# Fitting a nanobody to the helices of YxiS

This site on YxiS, a protein from Bacillales, mixes acidic side chains with oily and aromatic ones along its helices. Covering an oily patch is favorable, but stripping water from a carboxylate is costly, and a binder here has to manage both.

The target sequence: MDNKSVEELIIKKYQDGEKTMIRLFVEWCRNHQLDPHMVYHLAYPEQEKNSILIEILEEIDQQDPLKIPDHTLLEVLQYFGNDELAFVVVDLIEKKSRRS

The starting nanobody: QLQLQESGPGLVKPSETLSLTCTVSGGFIFGRLLVLGWIRQPPGKGLEWIGHIYHRGRTNYNPSLENRVTISVDTSKNQFSLKLSSVTAADTAVYYCARGYRLRRRRDGVLFDYRGQGTLVTVSS

Predicted complex (target, then binder):
């Protein structure tokens, strides 16, 4: 799937709500070899495991990974008001760029 | 595909105002974490941070330039701009616009993730 097709899919999914947003987050974590449960916990340490996240992880093993650009995830997270998770994502991106 | 493109005059006379616009395509310039900034590189020197603006309009400017700098945003055009007043030959540089996100872990920390190609502005009489 090329970048244009991925962008179009993300735009079409903007209206689908929390499940689509969590799916993009999970795919992004896969792109970066990050554990989505751990990253989610950094943003929301008082919450129990997210049931939508568990559901998506069970589904995603059956599909090829999608490449999710950093800015795309961050725009979607902020659009849906998940600024805490967006901050964690930005922190992780920044930490990776400092390793050298 | 996210891209930033600088535009504006390449030649500015001393004492006048340098004015540049950055057009953002393939992405948006909204969101509470968003930071938009300007950087320059004088000939043969390193990069110098000019300043940046947050989504609600708060600005941080390089103290050496702050009396002469204005950064503004036009979200309807997906653009942001730099004005640098009272320029001298010392302001000759390649100017880059940049987009990024504020960091929570470090007060006033910013991660710029995209930068334009740069545009040379020469200040000459």
């Amino acid at each position: 799937m090329d970048n244009k097709s991925v962008e179009e899919l993300i735009i079409k999914k903007y209206q689908d709500g929390e499940k689509t947003m969590i799916r993009l987050f999970v795919e992004w974590c896969r792109n970066h070899q990050l554990d989505p449960h751990m990253v989610y916990h950094l943003a929301y340490p008082e919450q129990e495991k997210n049931s939508i996240l568990i559901e998506i992880l069970e589904e995603i093993d059956q599909q090829d990974p999608l490449k999710i650009p950093d800015h795309t995830l961050l725009e979607v997270l902020q659009y849906f008001g998940n600024d805490e998770l967006a901050f964690v994502v930005v922190d992780l991106i920044e930490k990776k760029s400092r390793r050298s | 595909q996210l891209q930033l493109q600088e535009s504006g005059p390449g030649l500015v006379k001393p004492s006048e105002t340098l004015s540049l616009t950055c057009t953002v395509s393939g992405g948006f310039i909204f969101g509470r974490l968003l930071v938009l900034g300007w950087i320059r590189q004088p000939p043969g020197k390193g990069l110098e941070w000019i300043g940046h603006i947050y989504h609600r309009g708060r600005t941080n400017y390089n103290p050496s330039l702050e009396n002469r700098v204005t950064i503004s945003v036009d979200t309807s055009k997906n653009q942001f701009s730099l004005k640098l007043s009272s320029v001298t030959a010392a302001d000759t540089a390649v100017y880059y616009c940049a987009r990024g996100y504020r960091l929570r872990r470090r007060r006033d920390g910013v991660l710029f993730d995209y930068r334009g190609q740069g545009t040379l502005v020469t200040v000459s009489s």

The nanobody meets the site mainly through its CDR1 and CDR3 loops, and its residues are numbered sequentially, not by an antibody scheme. All structures and binding changes here come from a model's predictions, not from measurements.

## Phe28Pro/Arg32Leu

In the predictions, Phe28Pro/Arg32Leu appears to compromise binding severely. Beforehand, the backbones of Phe28 and Arg32 hydrogen-bond to target Glu75 and Gln78 respectively, and Arg32 forms a salt bridge with target Asp83. Proline restricts the backbone and leucine has no charge, so either could hurt, but the mutant yields no reliable pose to inspect.

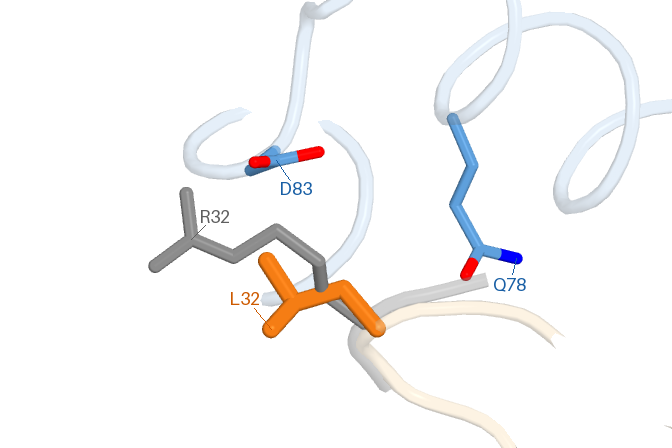
Arg32Leu, with the old side chain gray, the new one orange, and target Gln78 and Asp83 blue. These views use one predicted model apiece and draw its polar contacts as dashes; the text follows the consensus of the predictions, so the two can differ.

## Arg99His/Leu103Lys/Asp113Gln

Once Arg99His/Leu103Lys/Asp113Gln is in the sequence, predicted affinity is higher, and this becomes the running best. Lys103 keeps leucine's packing against target Glu94 and adds a salt bridge to it. Gln113 hydrogen-bonds to target Asp70, which aspartate would tend to repel. These gains seem to outweigh the salt bridges lost from binder Arg99 to target Glu75 and from binder Arg105 to target Asp91.

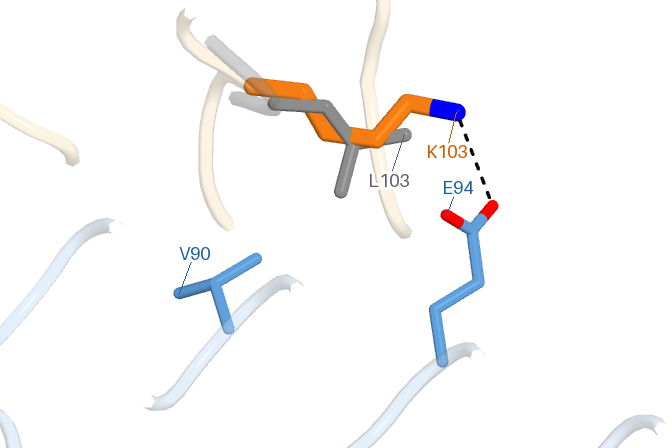
Leu103Lys beside target Val90 and Glu94.

## Arg32Ile/Leu33Phe

Modelling places Arg32Ile/Leu33Phe far below the running best. Leu33 normally nestles among target Gln78, Asp83, Ala86 and Phe87. Phenylalanine may crowd that space, and isoleucine cannot replace Arg32's salt bridge, though the complex is too uncertain to confirm either cause.

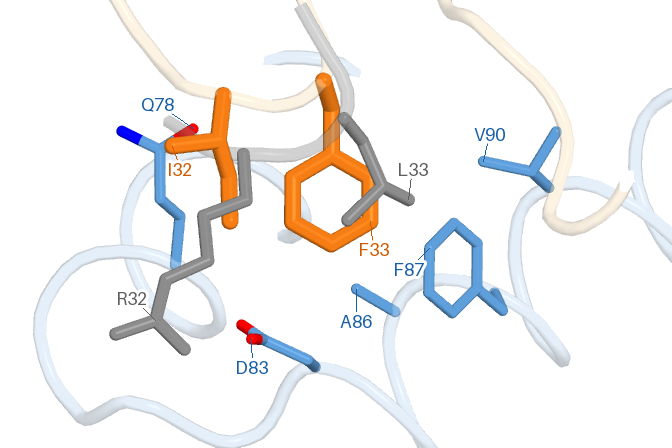
Leu33Phe and Arg32Ile with target Gln78, Asp83, Ala86 and Phe87.

## Gly26Ser/Arg102Lys

The computed verdict on Gly26Ser/Arg102Lys is a roughly neutral change, and it is not kept. Lys102 rests against target Phe87 as arginine does. Ser26 makes a backbone hydrogen bond to target His71, which glycine only grazes, but this and new contacts elsewhere bring no clear benefit.

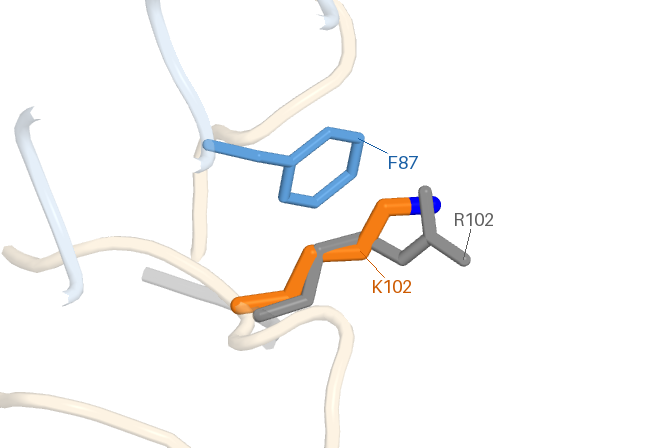
Arg102Lys beside target Phe87.

## Phe30Asn/Leu33Val

The complex bearing Phe30Asn/Leu33Val is predicted to be much looser than with the running best. Phe30 ordinarily lies against target Tyr79. No dependable pose emerges, but both substitutions shrink hydrophobic side chains, plausibly leaving CDR1 too little surface for packing.

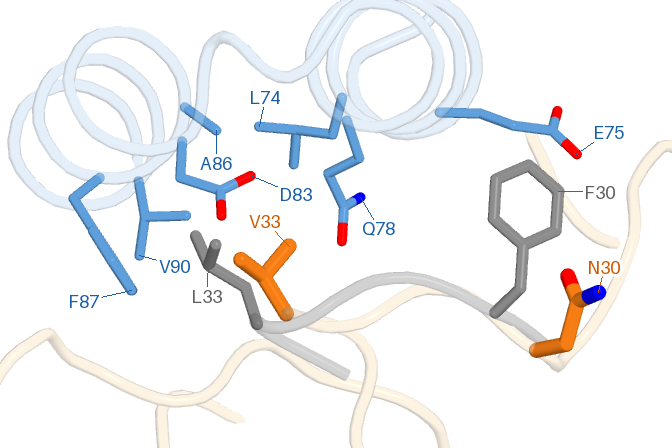
Leu33Val and Phe30Asn with target Glu75, Gln78, Ala86 and Phe87.

## Phe30Arg/Gly31Gln/Tyr101Ile

By the model's account, Phe30Arg/Gly31Gln/Tyr101Ile appears to weaken binding greatly. It removes the Phe30 ring, a flexible glycine, and the Tyr101 ring that covers target Leu74 and Val90. The binder cannot be placed with confidence, so the cause stays unresolved.

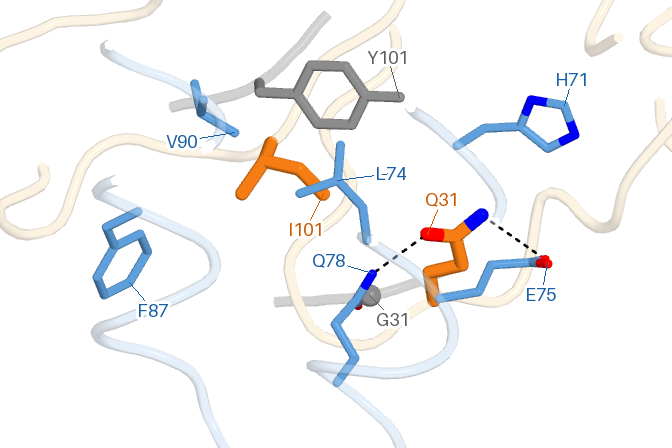
Tyr101Ile and Gly31Gln with target Leu74, Gln78 and Val90.

## Phe28Leu/Lys103Arg

With Phe28Leu/Lys103Arg in place, affinity is expected to rise, and both substitutions carry forward. Leu28 retains the backbone hydrogen bond to target Glu75, which needs no ring. Arg103's broad guanidinium group pairs with both target Asp91 and Glu94, where lysine reaches only Glu94. That may explain the gain, despite the like charge of target Arg98 nearby.

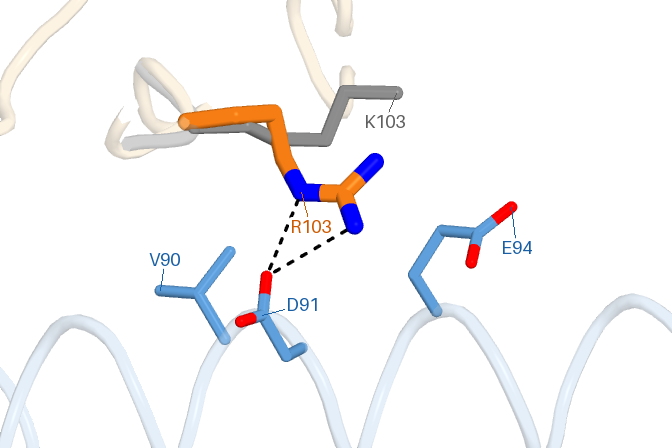
Lys103Arg with target Val90, Asp91 and Glu94.

## Gly26His/Leu33Tyr

The prediction puts Gly26His/Leu33Tyr far behind the running best. Gly26 by now has a backbone hydrogen bond to target His71, which histidine might disturb, while tyrosine may overfill leucine's niche. The mutant's own contacts are too uncertain to read.

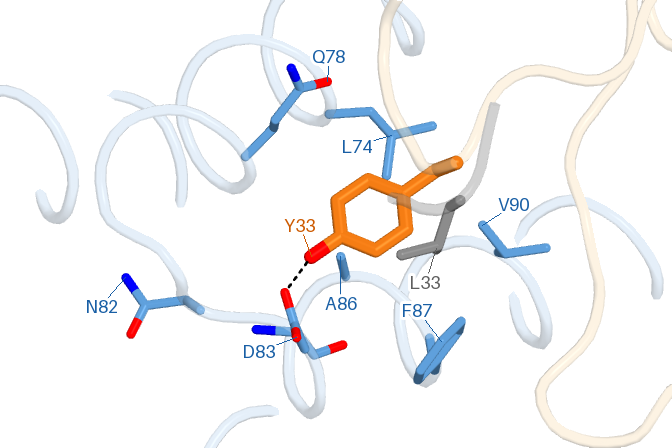
Leu33Tyr among target Gln78, Asp83, Ala86 and Phe87.

## Arg32Lys/Arg103Gly

Arg32Lys/Arg103Gly amounts to a predicted setback. Lys32 preserves arginine's contacts, including the salt bridge to target Asp83. Gly103 gives up the bridges to target Asp91 and Glu94, and binder Leu111 slips off target Val90, making position 103 the likelier cause.

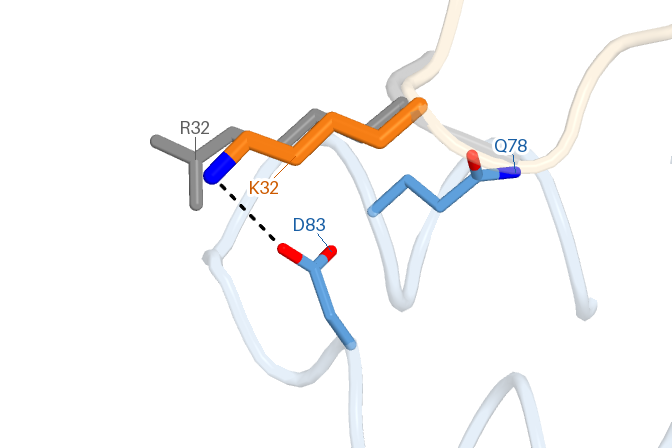
Arg32Lys beside target Gln78 and Asp83.

## Leu33Trp/Arg102Leu

The modelled complex with Leu33Trp/Arg102Leu is likely far looser than with the running best. Both original residues touch target Phe87, and the mutant finds no convincing pose. Tryptophan's bulk is a reasonable suspect, although the lost charge at 102 may contribute.

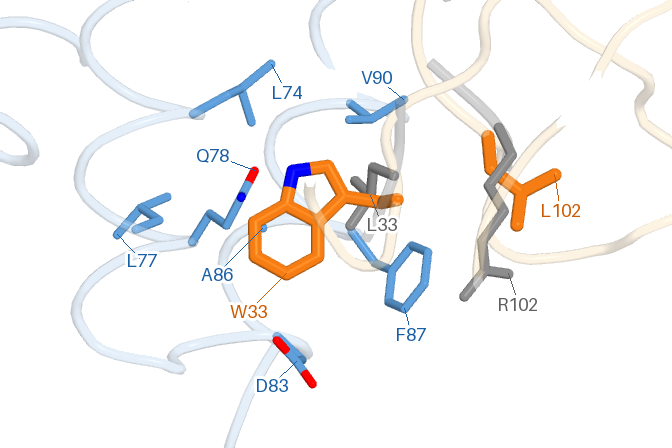
Leu33Trp and Arg102Leu with target Gln78, Ala86, Phe87 and Val90.

## Gly27Lys/Gly31His/Arg102Tyr

As computed, Gly27Lys/Gly31His/Arg102Tyr appears to damage binding badly. The glycines only brush the target, and Arg102 leans on target Phe87, as tyrosine in principle could. These contacts do not explain why no trustworthy pose remains; perhaps CDR1 needs glycine's backbone freedom.

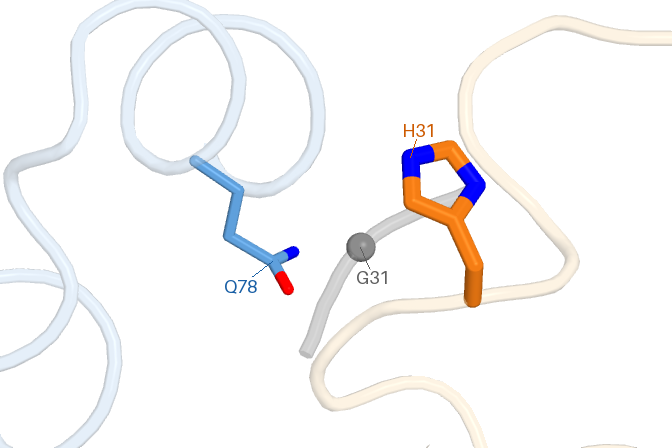
Gly31His near target Gln78, with the mutant laid onto the earlier design's pose.

## Leu28Phe/Arg32Leu/Leu33Phe

Once Leu28Phe/Arg32Leu/Leu33Phe is introduced, predicted affinity drops sharply, and the binder's placement becomes uncertain. Phe28 is tolerated in earlier designs, so suspicion falls on losing the charge facing target Asp83 and enlarging Leu33.

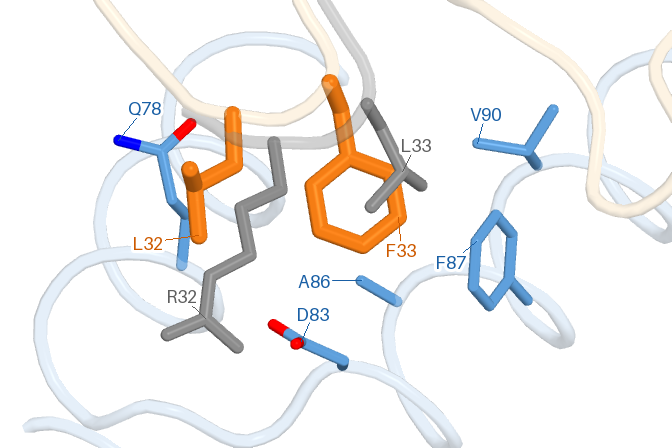
Leu33Phe and Arg32Leu with target Gln78, Asp83, Ala86 and Phe87.

## Tyr101Leu/Arg103Glu

The model ranks Tyr101Leu/Arg103Glu far below the running best. Leucine offers target Leu74 and Val90 less surface than tyrosine, and glutamate brings negative charge to a position facing target Asp91 and Glu94. Repulsion is plausible, though there is no reliable structure to show it.

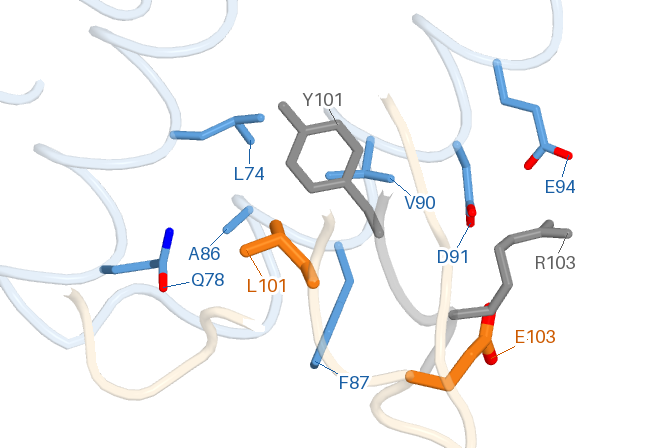
Tyr101Leu and Arg103Glu with target Leu74, Val90, Asp91 and Glu94.

## Tyr54Asp/Tyr101Trp

Tyr54Asp/Tyr101Trp comes out as a predicted improvement and becomes the running best. Trp101 keeps tyrosine's contacts with target Leu74 and Val90, and its larger ring also reaches target His71. Binder position 54, in CDR2, makes no lasting contact before or after, so tryptophan is the likelier contributor. Meanwhile, binder Arg103 loses its bridge to target Glu94.

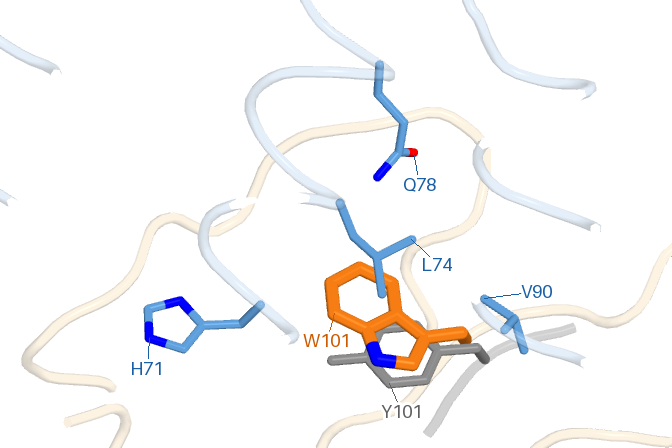
Tyr101Trp with target His71, Leu74, Gln78 and Val90.

## Gly26Arg/Phe30Trp/Arg104Leu

The complex carrying Gly26Arg/Phe30Trp/Arg104Leu is expected to be looser than with the running best. Position 26 stays peripheral, and Trp30 covers target Gln78 and Tyr79 as phenylalanine does. Leu104, however, loses the salt bridge to target Glu84 and most contact with target Phe87, while binder Arg103 loses its bridge to target Asp91. These losses probably outweigh new contacts elsewhere.

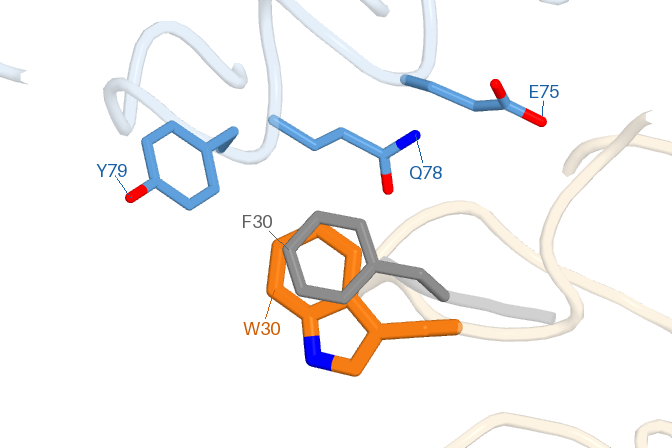
Phe30Trp with target Glu75, Gln78 and Tyr79.

## Trp101Tyr/Arg103Leu

In the predictions, Trp101Tyr/Arg103Leu appears to weaken binding. Both positions revert to their starting residues: Tyr101 no longer packs against target His71, and Leu103 touches target Glu94 but cannot pair with target Asp91. Ring size and charge may both matter.

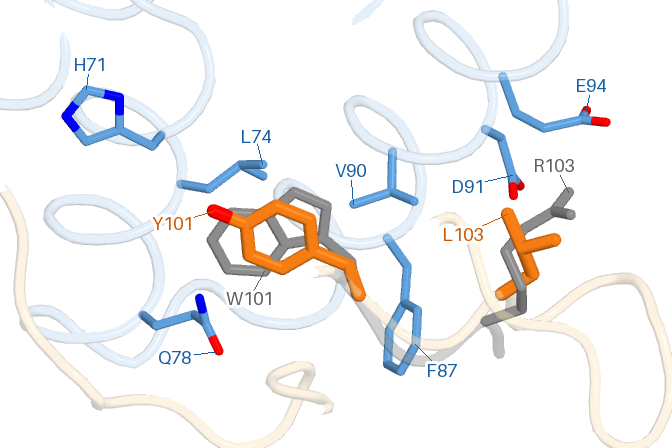
Trp101Tyr and Arg103Leu with target His71, Leu74, Asp91 and Glu94.

## Trp101Tyr/Arg102Lys/Arg103Leu

With Trp101Tyr/Arg102Lys/Arg103Leu in the sequence, computed affinity is lower than for the running best. The same contacts with target His71 and Asp91 disappear, and Lys102, although still positive, only skims target Phe87 and Val90.

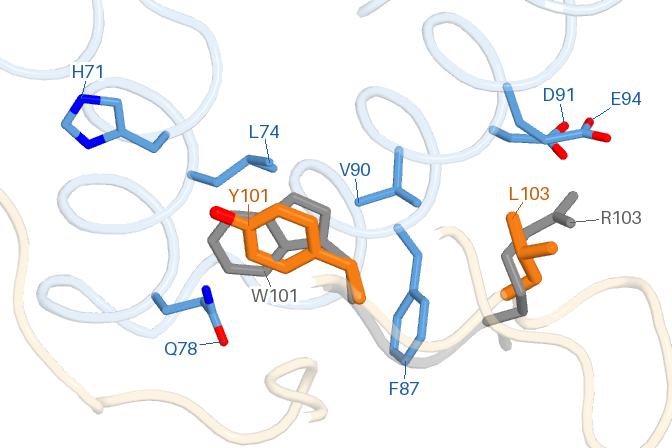
Trp101Tyr and Arg103Leu with target His71, Phe87, Val90 and Asp91.

## Trp101Tyr/Arg103Leu/Gln113Asp

Modelling places Trp101Tyr/Arg103Leu/Gln113Asp below the running best. Alongside the losses at 101 and 103, Asp113 gives up glutamine's hydrogen bond to target Asp70, consistent with two carboxylates avoiding each other.

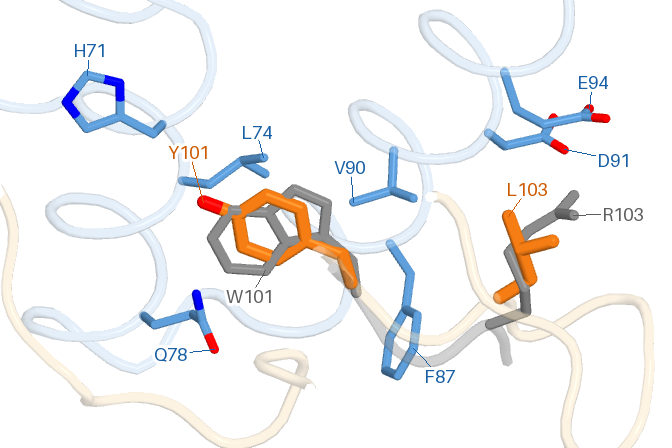
Trp101Tyr and Arg103Leu with target Leu74, Val90, Asp91 and Glu94.

## The final design and what YxiS wants

The overall best carries Phe28Leu/Tyr54Asp/Arg99His/Tyr101Trp/Leu103Arg/Asp113Gln. It is predicted to bind far better than the starting nanobody, with moderate confidence in the modelled interface.

Its sequence: QLQLQESGPGLVKPSETLSLTCTVSGGLIFGRLLVLGWIRQPPGKGLEWIGHIDHRGRTNYNPSLENRVTISVDTSKNQFSLKLSSVTAADTAVYYCAHGWRRRRRRDGVLFQYRGQGTLVTVSS

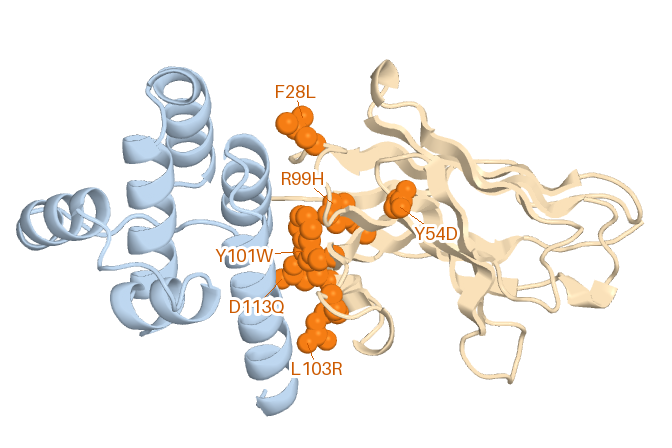
The final complex, with the target pale blue, the binder pale orange, and side chains that differ from the start as orange spheres.

In CDR1, the predictions favor leucine at 33, tucked against target Ala86 and Phe87, a positive side chain at 32 for target Asp83, and an aromatic ring at 30 against target Tyr79. Backbone hydrogen bonds to target Glu75 and Gln78 complete this loop's hold.

In CDR3, they favor a large aromatic at 101 over target His71, Leu74 and Val90, and arginines at 103 and 104 for target Asp91 and Glu84. A neutral hydrogen-bond donor at 113 suits target Asp70. Binder Arg102, Leu111 and Tyr114 supply further packing.

The predictions argue against resizing Leu33, replacing Gly31, putting an aliphatic residue at 101, or removing positive charge from 32, 103 or 104. Each of these lessons is an inference, since every mutant combines substitutions. Together they point to a binder that fits the oily patches closely and meets the surrounding acids with long, positive side chains.